Residue replacements in an antibody Fv modelled against a Pseudoalteromonas tail fiber assembly protein

The target was a tail fiber assembly protein from an unclassified Pseudoalteromonas, or possibly one domain of it.

Target sequence: MLLSGTLNGKKVCNIEASSDLITEVQKVELQKSVDRLCLRKKRNALISKYDWTQMPDAPLTQEQKVVWSEYRQALRDLPQQFEDIHDAVWPVAPNA

Starting Fv, numbered sequentially along each chain: VH: EVKLHQSGAELVNPGASVKISCKAPGYTFTDFFMEWVKQRPGHGLEWIGEIFPGDGDTNYNEKFKDKATFTADTSSNTAYMQLSSLTSDDSAVYYCAKSPFSYWGQGTTVTVSS VL: DIELTQSPSSMYASLGERVTITCKASQDIENQVNWFQQKPGKSPKTLIYHASILLDGVPSRFSGSGSGQDYSLIISSLEFEDMGIYYCLQSYGWPYTFGGGTKLELK

Here is the predicted structure of the unmutated complex.
Amino acid sequence: MLLSGTLNGKKVCNIEASSDLITEVQKVELQKSVDRLCLRKKRNALISKYDWTQMPDAPLTQEQKVVWSEYRQALRDLPQQFEDIHDAVWPVAPNA
Amino acid sequence: EVKLHQSGAELVNPGASVKISCKAPGYTFTDFFMEWVKQRPGHGLEWIGEIFPGDGDTNYNEKFKDKATFTADTSSNTAYMQLSSLTSDDSAVYYCAKSPFSYWGQGTTVTVSS
Amino acid sequence: DIELTQSPSSMYASLGERVTITCKASQDIENQVNWFQQKPGKSPKTLIYHASILLDGVPSRFSGSGSGQDYSLIISSLEFEDMGIYYCLQSYGWPYTFGGGTKLELK
Repeated sequence: MLLSGTLNGKKVCNIEASSDLITEVQKVELQKSVDRLCLRKKRNALISKYDWTQMPDAPLTQEQKVVWSEYRQALRDLPQQFEDIHDAVWPVAPNA
Repeated sequence: EVKLHQSGAELVNPGASVKISCKAPGYTFTDFFMEWVKQRPGHGLEWIGEIFPGDGDTNYNEKFKDKATFTADTSSNTAYMQLSSLTSDDSAVYYCAKSPFSYWGQGTTVTVSS
Repeated sequence: DIELTQSPSSMYASLGERVTITCKASQDIENQVNWFQQKPGKSPKTLIYHASILLDGVPSRFSGSGSGQDYSLIISSLEFEDMGIYYCLQSYGWPYTFGGGTKLELK
């Protein structure tokens, strides 16, 4: 299993979980940091993907723009709602 | 009207730091990423990274992760990029842009003396 | 990294001519592509975002098309003010990347 995250203030990526480079306590700390980083990266990518829906020029009705704005707000709030990524409930994109 | 205004040109010594500002009135500052871009003559355009002013979260191009640091001040609708440990390779024009790259700042020229 | 290949790298065109500039991505980028114009000594000016949406204030002679990996910027009838360098940009995946540019000059 490859891990990425923050360990002792340094970012680490793709370290093998069975590696002798880190202790068992450090592996648990690293996994928690990886979970939060991965959630934030996915959230950020989805917000960026749908920025166009918030532009005045977008070919959307005002009702559609509101629905997309609500989806984007749910994405912004997601990291604050879950301490464990395994409990996260991702909002569903409009027009899915 | 969205109009991004960047701080003025910088002439700096090698090894120093510089902090570029990007004032961003005319839209909800906290709802969109602010992008940062580097342009050098003959080297094209390079994405440095972005900040989400709503929660301060950042995404950096791996190439620039040890060079650039983003912050944002939501009370003044201003984004900042600090460039550290400057070398001649950092001499460039730097732009801020509102996601989805719809509006660009006027650019800030940084010149690192040789 | 997602590579964007612009064609041509430079071209000459006459006033009133239809101009097509292409941008090919190394993978599907789901219309997350922008087109920018840059004139010497000036900042970039966005023309098109999300592959085909014209930014307010941009002349209607500009249009964007494409999907998947293949995108185009079209100027239906070239004007003198359209000379400059045109870039594509993808915002599908990090790091975001730019095309190499297309220099458009009057014939």

The structures and changes in binding below all came from computation, and none was measured.

(1) The first design combined heavy-chain Asp55→Asn (CDR-H2) with light-chain Tyr49→Thr (framework) and Leu55→Ile (CDR-L2), and predicted affinity fell sharply. In the starting template, heavy-chain Asp55 formed salt bridges with target Arg40 and Arg43. Light-chain Tyr49 lay against target Trp52, Met55 and Asp57, and light-chain Leu55 grazed the last two. The new complex could not be modelled reliably. Removing a charge or an aromatic ring could each have been costly, but their effects could not be separated.

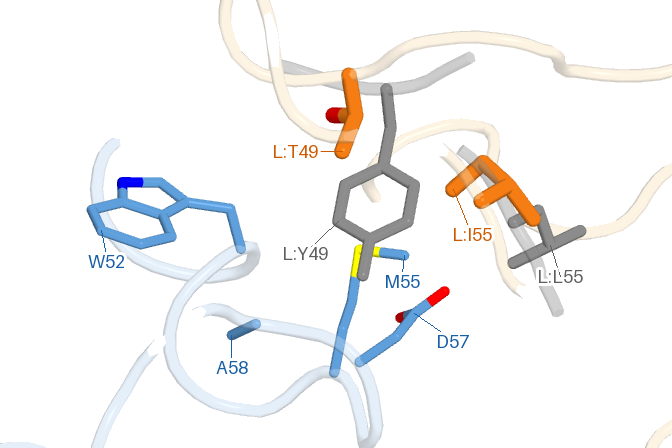
Light-chain Tyr49→Thr and Leu55→Ile near target Trp52, Met55, Asp57 and Ala58, with old side chains gray, new ones orange and target residues blue. The close-ups each come from a single predicted structure, whose polar contacts are dashed; only those that persist from model to model count as bonds in the text.

(2) Heavy-chain Ser99→Ala, in CDR-H3, was predicted to strengthen binding. The serine had hydrogen-bonded to target Asp51, whereas alanine only brushed it. Heavy-chain Phe32 also lost contact with that aspartate, while heavy-chain Asp57 gained packing against target Arg40. These changes did not readily explain the gain, although a hydrogen bond may contribute little when both partners must shed water to form it. This design became the template.

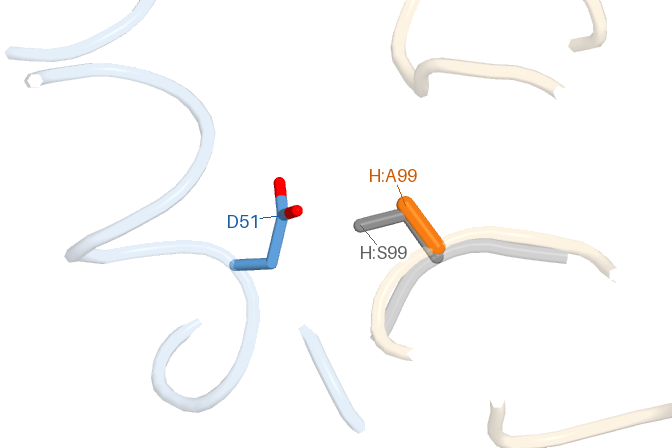
Heavy-chain Ser99→Ala beside target Asp51.

(3) Light-chain Tyr49→His had a strongly negative predicted effect. The framework tyrosine had rested on target Trp52, Met55 and Asp57, where a helix gives way to a loop, and had hydrogen-bonded to Asp57. No dependable binding pose emerged with histidine. Its smaller, more polar ring may have covered this patch inadequately with the neighbors it had in this template. Tyrosine was kept.

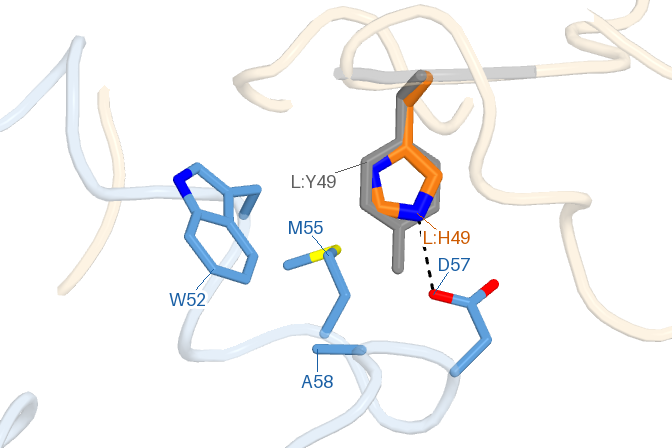
Light-chain Tyr49→His with target Trp52, Met55, Asp57 and Ala58.

(4) With heavy-chain Asp57→Gln, in CDR-H2, predicted affinity fell steeply. Glutamine preserved the packing against target Arg40 but not the hydrogen bond to target Asn44. Heavy-chain Phe33 also lost contact with target Ile47, and light-chain Trp94 with target Asn44 and Ala45. A short, negative side chain probably suited this basic stretch of helix, and a longer, neutral one appeared to unsettle the surrounding packing. The template was unchanged.

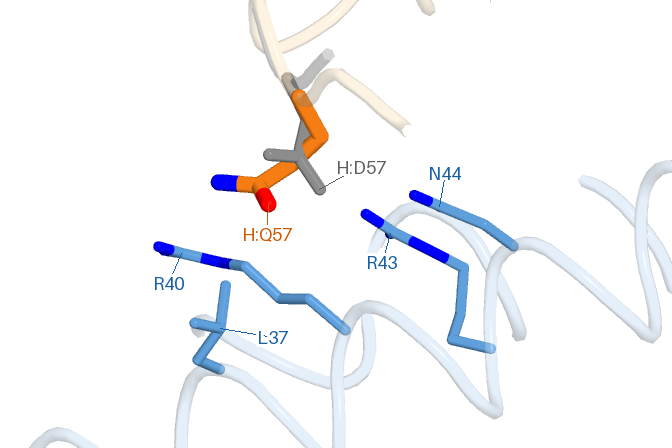
Heavy-chain Asp57→Gln near target Leu37, Arg40, Arg43 and Asn44.

(5) Light-chain Tyr96→Phe, in CDR-L3, was predicted to be neutral. The tyrosine made only a marginal contact with target Ser48, and phenylalanine made no consistent contact with the target. The hydroxyl group therefore seemed to contribute little in this template, and the replacement was not adopted.

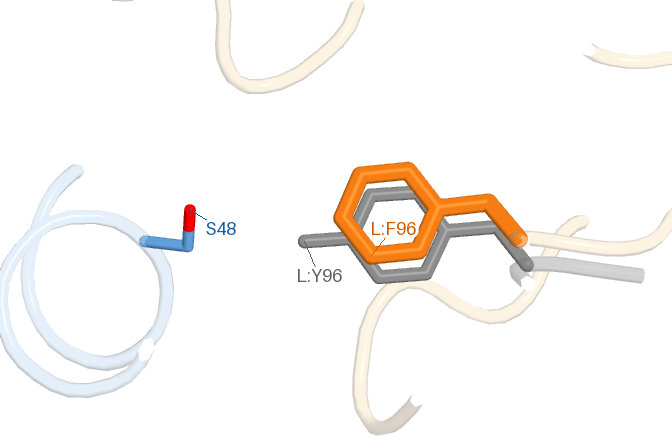
Light-chain Tyr96→Phe beside target Ser48.

(6) Predicted affinity rose with heavy-chain Phe52→Leu, in CDR-H2. The phenylalanine ring had packed against target Ile47 and Arg76, whereas leucine made only light contact with these residues and target Arg43. Meanwhile, heavy-chain Asp31 gained packing and a backbone hydrogen bond with target Arg76. The smaller side chain may have let this arginine settle against CDR-H1, outweighing the lost ring contacts. The replacement joined heavy-chain Ala99 in the template.

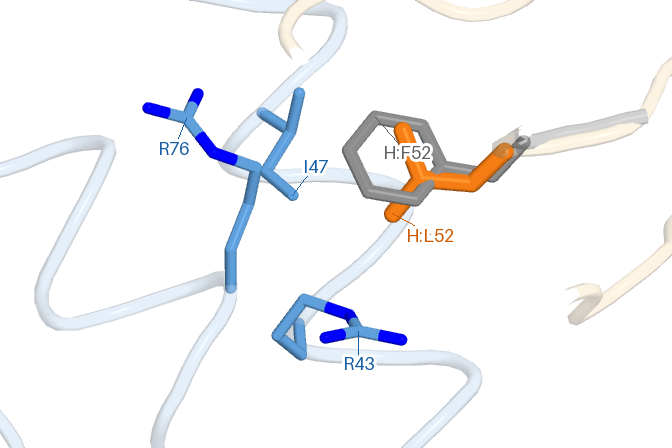
Heavy-chain Phe52→Leu among target Arg43, Ile47 and Arg76.

(7) Heavy-chain Pro100→Phe, in CDR-H3, was predicted to be highly deleterious. Proline had fitted against target Asp51 and Met55, and the phenylalanine design gave no trustworthy model of the complex. Proline is compact and restricts the backbone, so a bulky ring may have crowded the site, altered the shape of the loop, or both. Proline stayed in the template.

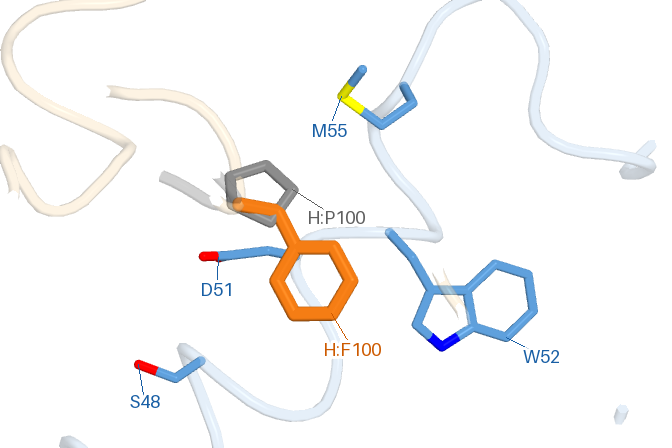
Heavy-chain Pro100→Phe with target Ser48, Asp51, Trp52 and Met55.

(8) Heavy-chain Tyr103→Leu, in CDR-H3, left predicted affinity essentially unchanged. The tyrosine had just reached target Met55, and leucine had no persistent target contact. A hydrogen bond between heavy-chain Asn59 and target Asn44 also disappeared. Neither interaction appeared to carry much weight, and the template was retained.

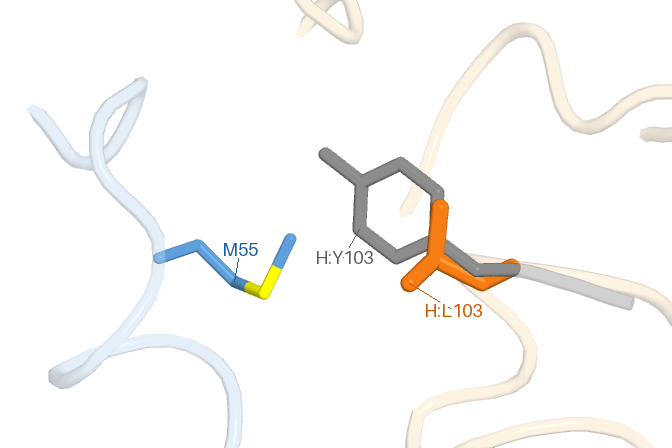
Heavy-chain Tyr103→Leu near target Met55.

(9) The predicted effect of heavy-chain Ser102→Ala, also in CDR-H3, was negligible. Both side chains packed against target Met55, and the adjacent heavy-chain Tyr103 gained packing on the same methionine. The serine hydroxyl thus seemed dispensable beside this nonpolar residue, but removing it brought no clear advantage. The replacement was not carried forward.

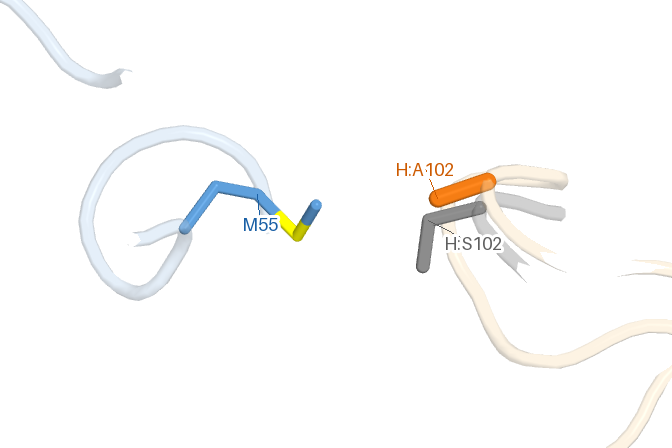
Heavy-chain Ser102→Ala beside target Met55.

(10) Heavy-chain Phe33→Leu, in CDR-H1, was predicted to weaken binding greatly. Phenylalanine had lain against target Asn44 and Ile47, while leucine only skimmed target Asn44 and Ser48. The hydrogen bond from heavy-chain Asn59 to target Asn44 was lost too, but that loss had been tolerated in design 8. The likelier cause was removal of a broad ring that covered the helix face and its nonpolar isoleucine. Phenylalanine was kept.

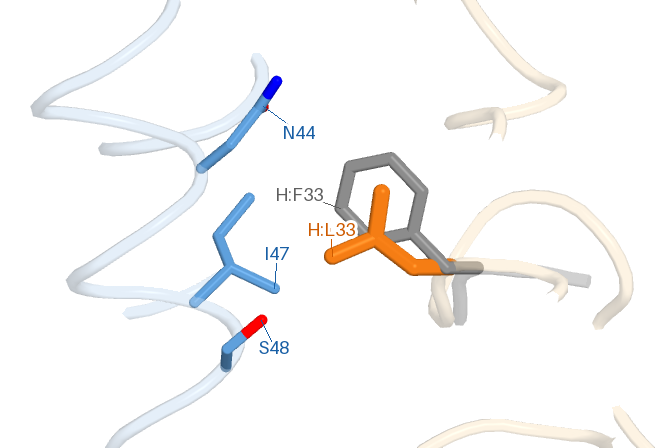
Heavy-chain Phe33→Leu with target Asn44, Ile47 and Ser48.

(11) Heavy-chain Ser102→Tyr (CDR-H3), light-chain Tyr49→His (framework) and light-chain Ile53→Leu (CDR-L2) were together predicted to be beneficial. Where serine had packed only on target Met55, heavy-chain Tyr102 spanned target Met55, Pro56 and Asp57 and hydrogen-bonded to Asp57. Light-chain His49 retained contact with target Trp52 and Met55 and the hydrogen bond to Asp57, but lost the packing on Asp57 and a hydrogen bond to the backbone of target Ala58. Light-chain Leu53 still met target Trp52 and Pro59, though no longer Asp57. Elsewhere, heavy-chain Phe32 gained contact with target Met55, and light-chain Asp56 lost a backbone hydrogen bond to target Asp57.

Because histidine alone had been strongly unfavorable in design 3, its effect evidently depended on context. The new heavy-chain tyrosine may have taken over coverage of the target loop, although no single replacement could be credited. All three entered the template.

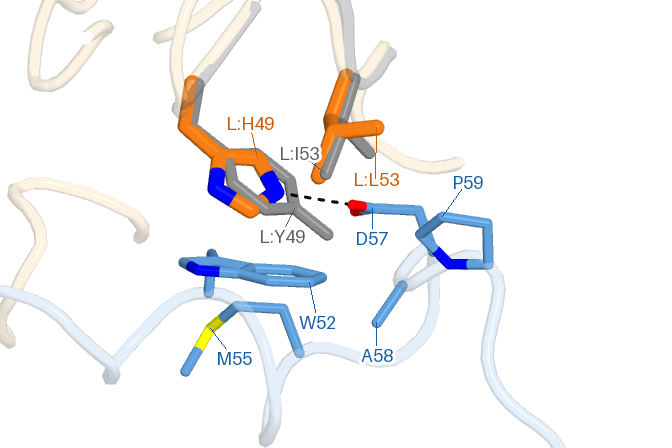
Light-chain Tyr49→His and Ile53→Leu with target Trp52, Met55, Asp57, Ala58 and Pro59.

(12) Heavy-chain Tyr103→Met, in CDR-H3, made no appreciable difference to predicted affinity. In this template the tyrosine grazed target Pro56, and methionine formed no lasting target contact. As with leucine in design 8, the result suggested a peripheral position that did not need an aromatic ring. The template stayed the same.

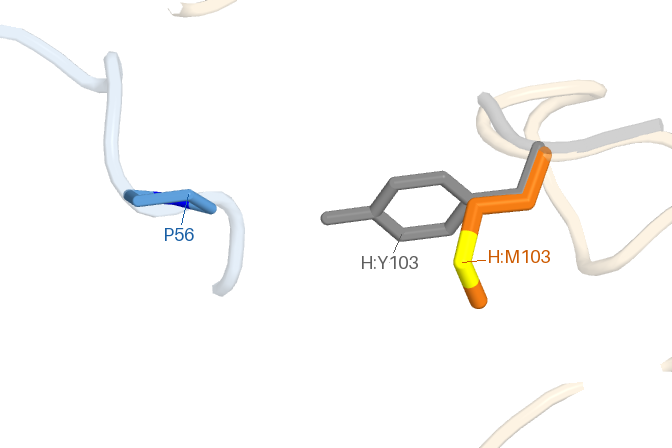
Heavy-chain Tyr103→Met near target Pro56.

(13) For light-chain His50→Val, in CDR-L2, the predicted effect was negative. Valine still packed against target Trp52, as histidine had, but light-chain Leu53 lost its contact with that tryptophan. A close approach between the like charges of light-chain Asp56 and target Asp57 was relieved, evidently without compensating. The flat imidazole may have supported packing around the indole better than a short, branched side chain did. Histidine was retained.

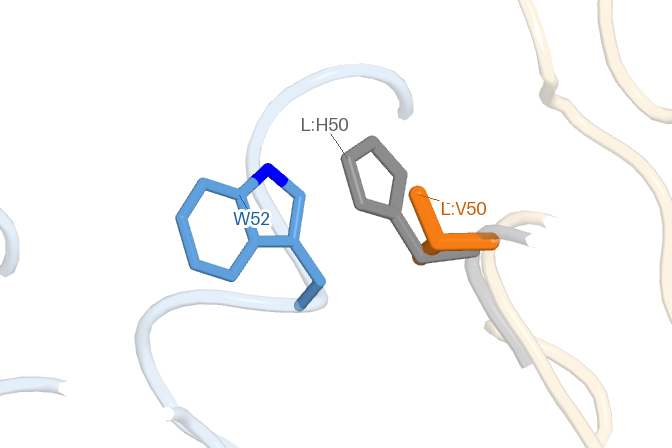
Light-chain His50→Val beside target Trp52.

(14) Heavy-chain Asp31→Glu, in CDR-H1, was predicted to have little effect on binding. Glutamate preserved the salt bridge and packing with target Arg76 and the backbone hydrogen bond to target Arg72, losing only the backbone hydrogen bond to Arg76. Either acidic side chain seemed able to pair with the long, flexible arginine. Aspartate remained in the template.

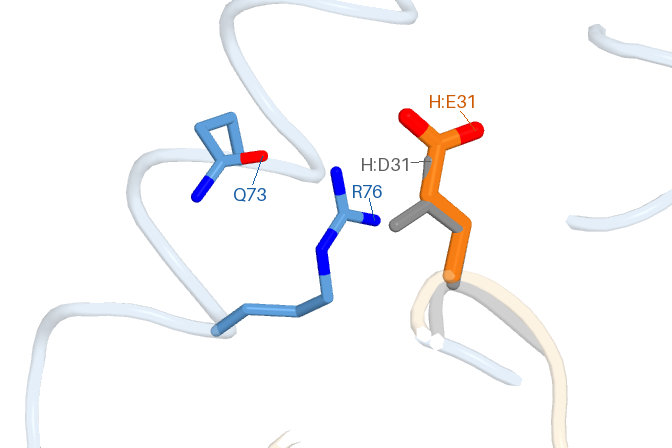
Heavy-chain Asp31→Glu near target Gln73 and Arg76.

(15) Predicted affinity held steady with heavy-chain Phe32→Trp, in CDR-H1. Phenylalanine had contacted target Gln54 and Met55, and the larger indole additionally reached target Asp51 and Arg72. However, heavy-chain Asp31 lost its backbone hydrogen bond to target Arg72. The extra packing, which was against charged residues, may have been offset by that loss. The replacement was not taken up.

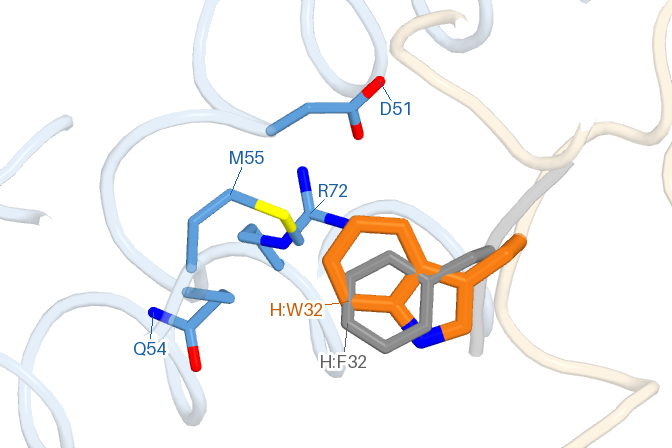
Heavy-chain Phe32→Trp with target Asp51, Gln54, Met55 and Arg72.

(16) Light-chain Glu30→Asp, in CDR-L1, was predicted to be neutral. Glutamate had formed a salt bridge with target Lys49, which the shorter aspartate scarcely reached. The ion pair probably contributed little, as is common where water competes for the charges. Glutamate was kept.

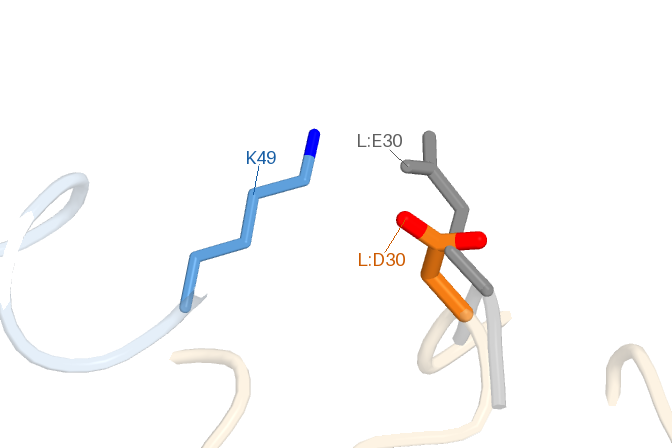
Light-chain Glu30→Asp beside target Lys49.

Design 11 was the best overall, with predicted binding far stronger than that of the starting Fv and a confidently modelled interface. It carried heavy-chain Phe52→Leu, Ser99→Ala and Ser102→Tyr, together with light-chain Tyr49→His and Ile53→Leu.

Final sequence: VH: EVKLHQSGAELVNPGASVKISCKAPGYTFTDFFMEWVKQRPGHGLEWIGEILPGDGDTNYNEKFKDKATFTADTSSNTAYMQLSSLTSDDSAVYYCAKAPFYYWGQGTTVTVSS VL: DIELTQSPSSMYASLGERVTITCKASQDIENQVNWFQQKPGKSPKTLIHHASLLLDGVPSRFSGSGSGQDYSLIISSLEFEDMGIYYCLQSYGWPYTFGGGTKLELK

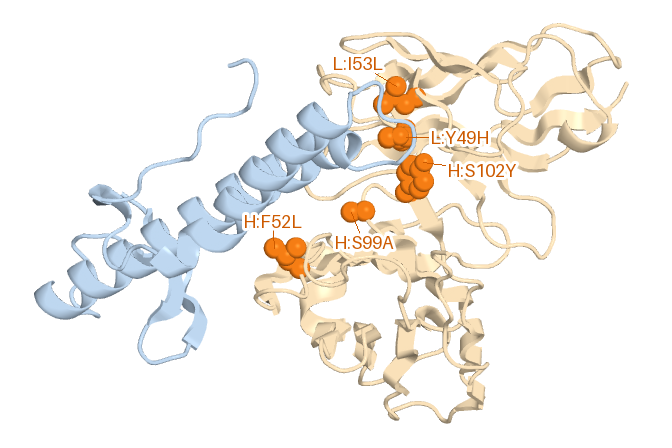
The whole final complex, with the target pale blue, the Fv pale orange and side chains that differ from the start as orange spheres.

Taken together, the predictions favored acidic side chains opposite the target's arginines. Heavy-chain Asp55 and Asp57 paired with target Arg43, and Asp57 also with Arg40, although only Asp57 was tested alone. Either aspartate or glutamate served at heavy-chain position 31, facing target Arg76. Along the helix bearing target Asn44 and Ile47, an aromatic ring was preferred at heavy-chain position 33, but the smaller leucine at position 52. Light-chain Trp94 packed on the same helix and was never varied. Beside target Asp51, compact residues were favored, namely heavy-chain Ala99 and Pro100.

Around target Trp52 and the loop from Met55 to Pro59, the predictions favored coverage by rings, supplied by light-chain His50 and by heavy-chain Tyr102 in combination with light-chain His49 and Leu53. They argued against shrinking light-chain Tyr49 on its own, exchanging heavy-chain Asp57 for a longer neutral residue, placing a bulky ring at heavy-chain position 100, or substituting aliphatic side chains for heavy-chain Phe33 or light-chain His50. The replacements tried at heavy-chain positions 32 and 103 and light-chain positions 30 and 96 were tolerated but offered no predicted gain.